# How a nanobody recognizes Rrp42

Rrp42 is a subunit of the exosome, a complex that processes and degrades RNA. The site considered here is a patch of β-strands bordered by loops, and the binder is a 118-residue nanobody with three recognition loops, CDR1 to CDR3. Every structure and outcome below reflects a computer model's view of the interface rather than a laboratory measurement.

Target sequence: MEIEAYLRGDYTRGIVAQGKRADGRKFDEFRKIEIETGYVGSKAEGSAFVNLGGTKVLAGVKMDIGTPFPDRPDEGVMTVNSELRPMASPNFELGPPNEDSVELARVVDRGIRESGTIDTKKLSIQTDDGASKVWVVFVDMHVIDNCGNLIDAAGIAALSSLLDARMPRFEGGAIVRGEWEGKLPVTCAPVPCTFAKIGSQLVLDPTIDEEYAMNARLTVTTTDTINAMQKGGSGTLTEDDIKTAVDMAFKKSEDIRRLIKG

Starting nanobody: QWQLVESGGGLVQAGGSLRLSCTASGFSSPINLMGWYRQTAGNEREWVAFILYSGKASYADSVKGRFTISRDNAKNTVYLQMNSLKPEDTAVYYCAALSLAEDSRFHWGQGTPVTVSS

The predicted pose of the binder on its target:
């Protein structure tokens, strides 16, 4: 039993019940967000590093040639993967496949996919023999440090890396690595905003201690519309909780979109 | 094929200094992140510091102000200058490297032991 996690959760529930957060933030505030895109030496298609209140995620985009799904022969394919096994956190364990890693990737993937972020019809490839080929976009996310709210840190990193991404040159049936034919066709900027339900209160961008204290999580991904909503945890959310989260997500996501694009 | 080779570890008195270095070879793409982790017996590795290709550095709270990380991108080498060493800094120090363009995995060195005597 992790007695420290339980005690920190109980303390945090007490503070939030008083209408306060331990770090002094309002309930609708993100911690400081730092975003760095690209890097010198231009071999990756795209990349981004995000620091969200100490939570650090590095995302990268690679592209390759593949075969389309049979029911969508003229559309490219995207996959999202995450790794949660840096040795930087005492709560990470060595062992079997990491369900938290799968869930993180799934939540981020859905936000990007449901928003139509990549124009996948522009990822089809004409071949001399008429064979159906498409670009496959691999988004890989690496958790460097976890101070809470991995979903928003990773979602911002994934989106930023896609916006940074360039299309490799394709010529003579092969990829010409290190040469580029333009930008990945990104059509919008879906921004996730994650809320923790702690007692009867809803807080944006939970810290690790607030995650110990929460009974439910809601992630709202927006552009100019709601593109995805994803609940976690065993607790329940009221209709008012959802309305509050959506209102906050629309307001706060614009500031984040400016950081990603700036 | 990829190799990370650490050097510079050893025995030092409390209050002293050491400089670790790590050279990465076998990478054909830029290394986005180079860094240092450390491990004491019976515990998980803990993050110490990292530096991005751009030169942006980050430090664990336990070492801020005492340790300085730097890198030489031309040599694929990262350095950790460790000043004002404490017995609590005794650990095996591991070099780490991540290249998103290469294989998008952390690569680790063998480790270099550092012992700080009181």

Residues are numbered sequentially along each chain, not by an antibody scheme.

## The middle of CDR3

Step 1 applies Y53I+A101M+R105N to CDR2 and CDR3, and predicted affinity is lower. Neither this variant nor the starting nanobody can be placed reliably on the target, so contacts offer no explanation.

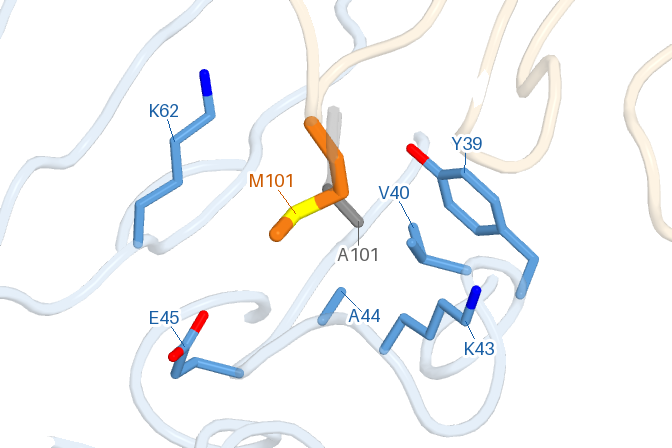
A101M is shown with the old side chain in gray, the new one in orange, and target residues including Tyr39, Lys43 and Ala44 in blue. These views use one predicted model apiece and draw its polar contacts as dashes; the description keeps to bonds found in a majority of the models.

Step 2 tries A101W alone, and the modelled interaction gets weaker. A methyl group gives way to a bulky indole, but the binding geometry remains uncertain.

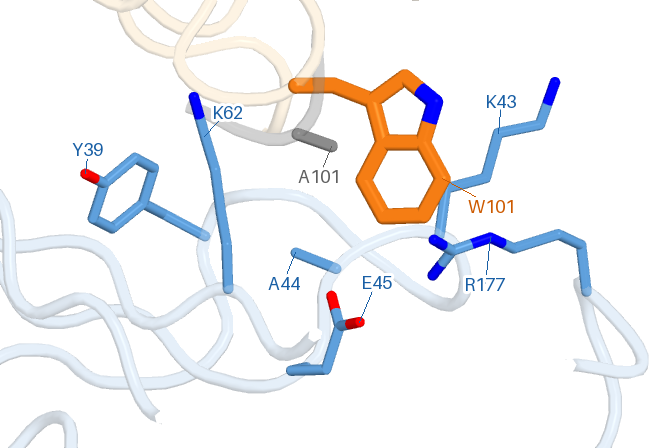
A101W is shown with target Lys43, Ala44 and Lys62.

With A101F+S104M, step 3 lowers predicted affinity, again without a dependable pose. Each variant so far enlarges binder Ala101, a tentative sign that bulk is unhelpful there. The starting nanobody remains the best design so far.

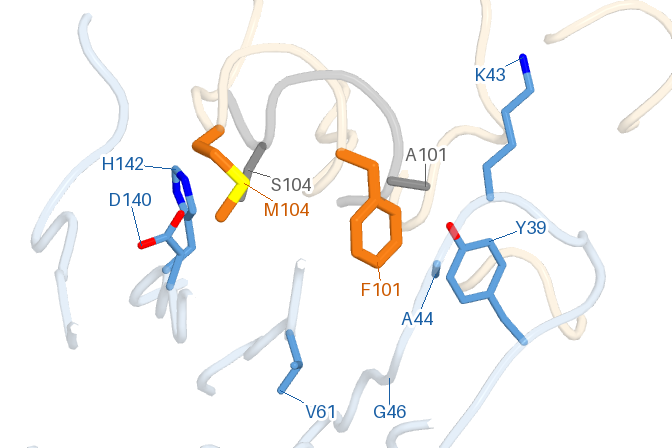
A101F+S104M appears with target Lys43, Ala44, Asp140 and His142.

## Around target Lys56 and His142

Step 4 makes one mutation in each CDR, S28T+S58D+F106W, and predicted affinity is much higher. The nanobody now has a defined pose. Its Asp58 forms a salt bridge with target Lys56, while its Trp106 rests against target Pro86 and His142 and hydrogen-bonds to the histidine. Binder Thr28 makes no lasting contact. The charge pair and the broad aromatic ring are plausible anchors, though their contributions are not separated. All three mutations are carried forward.

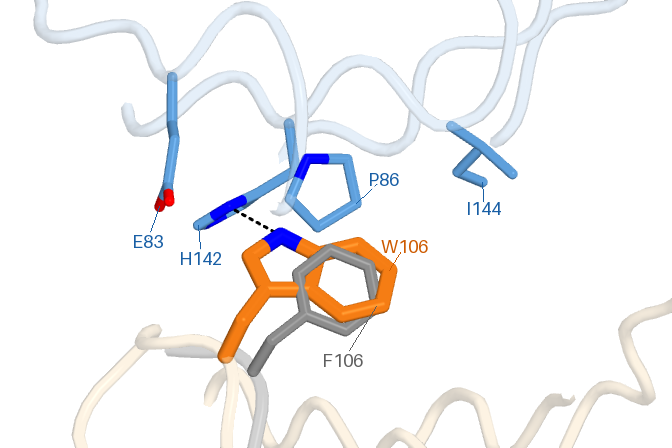
F106W is shown with target Glu83, Pro86, His142 and Ile144.

In step 5, D58S+A101G+W106F makes the modelled interaction much weaker. Binder Ser58 cannot keep the salt bridge, and Gly101 loses alanine's contact with target Ala44 and its backbone hydrogen bond to target Lys62. Binder Phe106 keeps target Pro86 and gains a backbone hydrogen bond to Glu83, but leaves His142. Binder Leu52 also parts from target Phe49. Any of these losses could contribute.

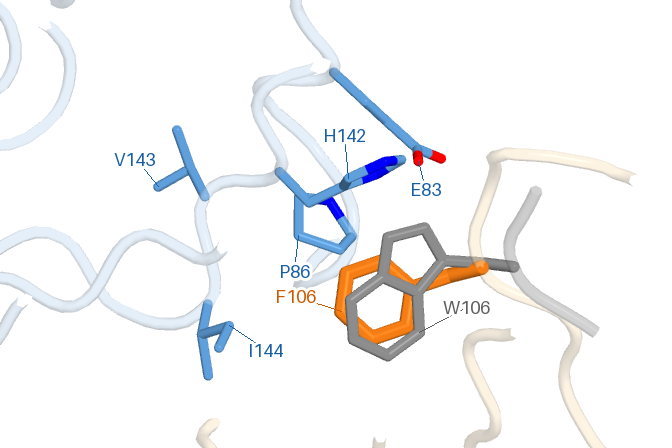
W106F appears with target Glu83, Pro86 and His142.

Step 6 tests W106Y alone, and predicted affinity falls. The tyrosine lies against target Glu83, Pro86 and His142 but lacks tryptophan's hydrogen bond to the histidine. Its hydroxyl may be poorly accommodated here, and Trp106 stays.

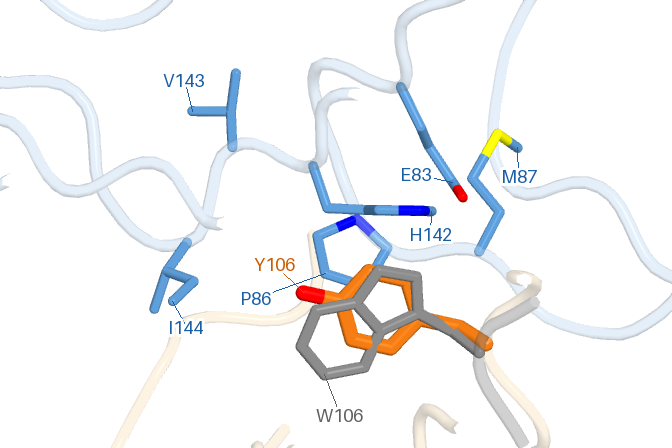
W106Y is drawn with target Glu83, Pro86 and His142.

## The hydrophobic strand face and its rim

Step 7 introduces N32D+K56M, and the modelled interaction gets stronger. Local contacts hardly explain why: CDR1 Asp32 only grazes target Leu58, as the asparagine did, and CDR2 Met56 meets target Phe49, as the lysine did. Uncharged methionine may suit that aromatic neighbor better. Elsewhere, binder Leu100 takes over target Ala44 from binder Ala101. Both mutations join the best design so far.

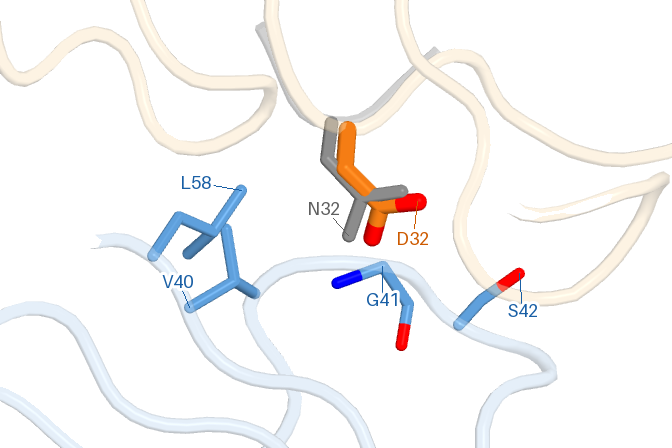
N32D is shown with target Val40, Gly41, Ser42 and Leu58.

F50V, in step 8, leaves predicted affinity about the same. CDR2 Phe50 touches target Phe49, Lys56 and Ile144, whereas the shorter valine makes no consistent contact. The ring apparently contributes less than its position suggests, but the mutation is not adopted.

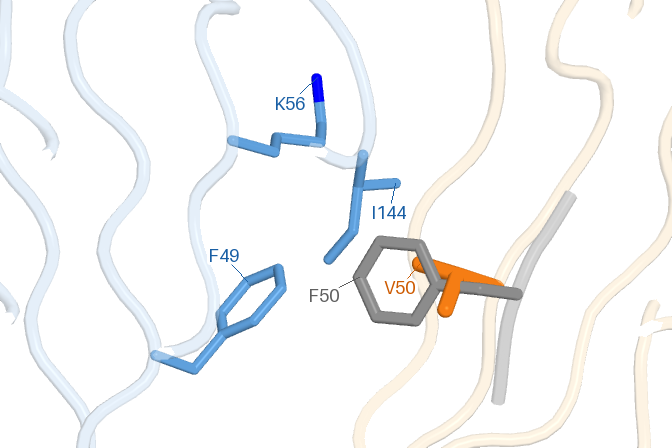
F50V appears with target Phe49, Lys56 and Ile144.

Step 9 combines D32Q+L33T+R105Q, and predicted affinity is far lower. The nanobody shifts to a different pose. Its Leu33 had nestled against target Leu58 and Ile144, while Thr33 merely brushes target Asn81 and Pro97. Binder Gln32 skims target Thr79, Val80 and Asp109, and position 105 has no stable partner before or after. Losing a hydrophobic anchor in CDR1 could explain the shift, although L33T is not tested alone.

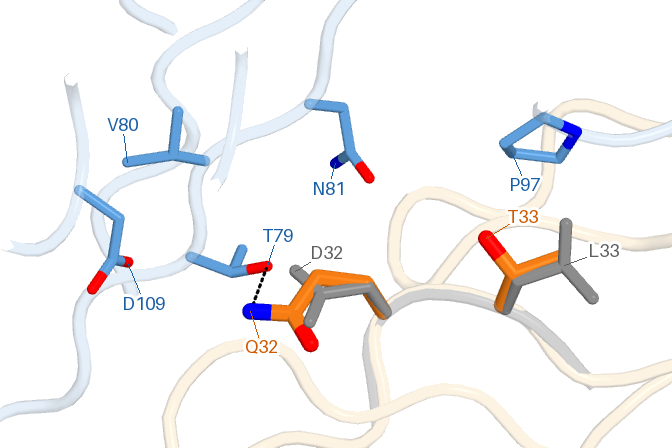
D32Q+L33T is shown with the old binder laid onto the new pose, beside target Thr79, Val80, Asn81, Pro97 and Asp109.

Step 10 makes the single CDR3 mutation L98I, and predicted affinity rises. Leucine contacts target His142, and isoleucine reaches target Leu58 as well. Since the two are isomers, the gain probably comes from shape. Neighbors adjust too: binder Leu100 adds contact with target Ala59, and binder Ser104 gains a backbone hydrogen bond to target His142 as Trp106 loses its bond to that residue. Ile98 is carried forward.

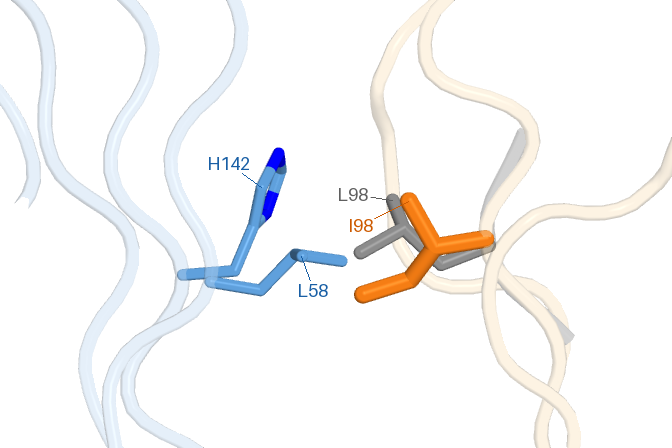
L98I is drawn with target Leu58 and His142.

With R105I in step 11, the modelled interaction weakens. CDR3 Arg105 only skirts target Glu83 and His142, and isoleucine only the latter, so direct contacts explain little. Arginine may simply suit a largely exposed position better than a hydrophobic side chain does.

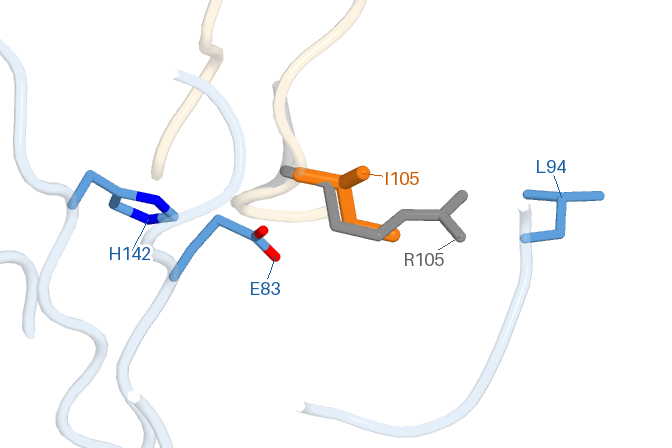
R105I appears with target Glu83, Leu94 and His142.

Step 12 pairs F50L+S54T in CDR2, and predicted affinity is essentially unchanged. Binder Leu50 keeps target Phe49 but gives up Lys56 and Ile144. Binder Thr54 sits more firmly against target Tyr39 than serine did, and binder Asp58 gains a hydrogen bond to target Asn51. These changes may offset one another, or each may matter little. Neither mutation is kept.

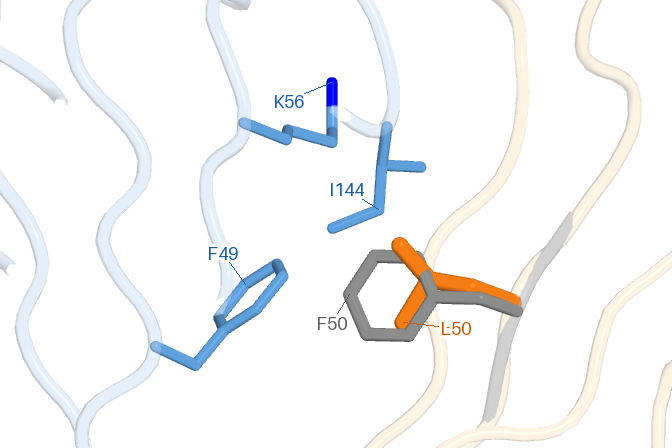
F50L is shown with target Phe49, Lys56 and Ile144.

## Polar residues around the hydrophobic patch

In step 13, M56K+S99A+W106F leaves the modelled interaction about as strong as before. Binder Met56 lies against target Glu36 and Phe49, whereas lysine only grazes Glu34 and Glu36. Binder position 99 has no regular contact either way. The binder's Phe106 gives up target Pro86 and His142, keeps Glu83 and Ile144, and adds a backbone hydrogen bond to Glu83. Phenylalanine thus seems tolerable in this combination, but the best design so far is retained.

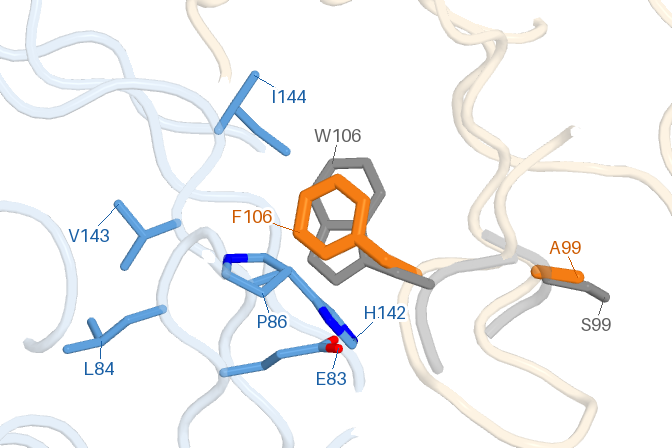
W106F+S99A is drawn with target Glu83, Pro86, His142 and Ile144.

Step 14 applies D32N+M56K, and predicted affinity is lower. In the best design so far, Asp32 now hydrogen-bonds to target Tyr39 and Ser42. Asparagine loses both bonds and leans on target Val40, while binder Pro30 and Tyr53 lose their hold on the same loop. Binder Lys56 keeps target Phe49 and forms a salt bridge with Glu34. Because M56K was tolerated in step 13, the likelier cause is loss of the carboxylate, a good hydrogen-bond acceptor, though neither step isolates it.

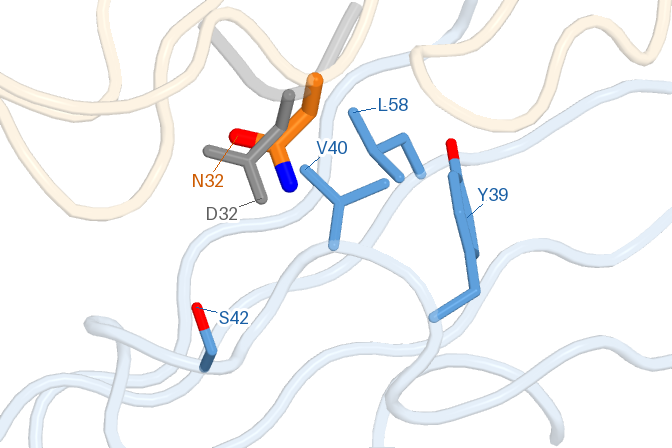
D32N appears with target Tyr39, Val40, Ser42 and Leu58.

D32S+L100D, in step 15, makes the modelled interaction far weaker, and no reliable pose remains. Besides removing Asp32, it replaces CDR3 Leu100, which covers target Ala44, Leu58, Ala59 and Gly60. Burying a charge against that nonpolar surface would probably be costly, but either mutation could be responsible.

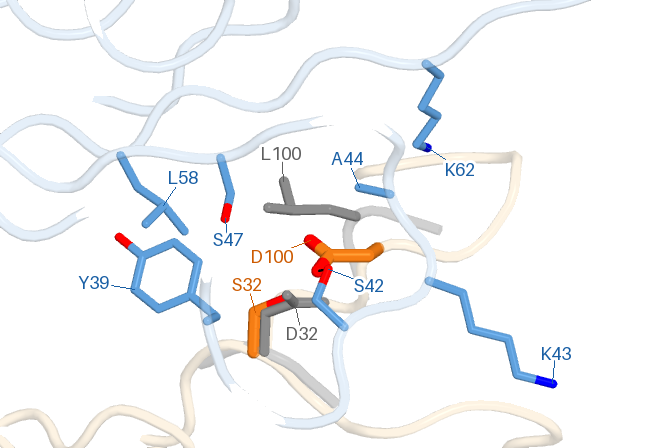
L100D+D32S is shown with target Tyr39, Ser42, Ala44 and Leu58.

Step 16 brings A101S+S104G to CDR3, and predicted affinity drops. Binder position 101 touches target Lys43 with either side chain. Binder Gly104 keeps the backbone hydrogen bond to target His142 but loses serine's side-chain bonds to Asp140 and His142, making the missing hydroxyl the more plausible cause.

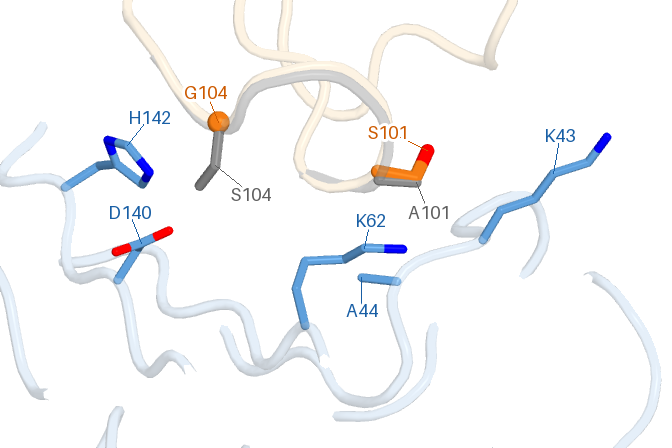
S104G+A101S is drawn with target Lys43, Asp140 and His142.

## The interface as a whole

The best design overall comes from step 10 and carries S28T+N32D+K56M+S58D+L98I+F106W. Its interface is modelled with confidence, and its predicted affinity is much higher than that of the starting nanobody.

Final nanobody: QWQLVESGGGLVQAGGSLRLSCTASGFTSPIDLMGWYRQTAGNEREWVAFILYSGMADYADSVKGRFTISRDNAKNTVYLQMNSLKPEDTAVYYCAAISLAEDSRWHWGQGTPVTVSS

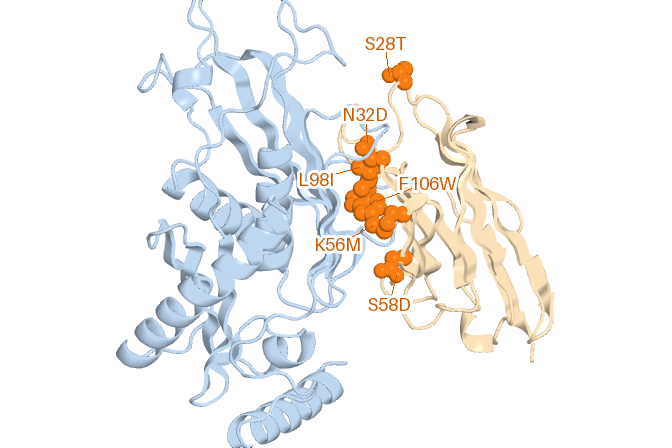
The final complex is shown with Rrp42 in pale blue, the nanobody in pale orange, and side chains that differ from the start as orange spheres.

The predictions favor a well-fitted hydrophobic center. Binder Leu33, Ile98 and Leu100 gather around target Leu58, with isoleucine preferred to leucine at 98. Beside them, binder Trp106 covers target Glu83, Pro86, His142 and Ile144. Tyrosine does less well there, while phenylalanine is tolerated in one combination. Binder Phe50 and Met56 meet target Phe49 but appear less demanding.

Around that center, the predictions favor matched polar groups: binder Asp32 for target Tyr39 and Ser42, binder Asp58 near target Lys56, and binder Ser104 for target Asp140 and His142. These preferences are inferred from combined mutations. The modelled results also argue for keeping binder Ala101 small and retaining Arg105, and for avoiding polar or charged replacements of the leucines at binder positions 33 and 100.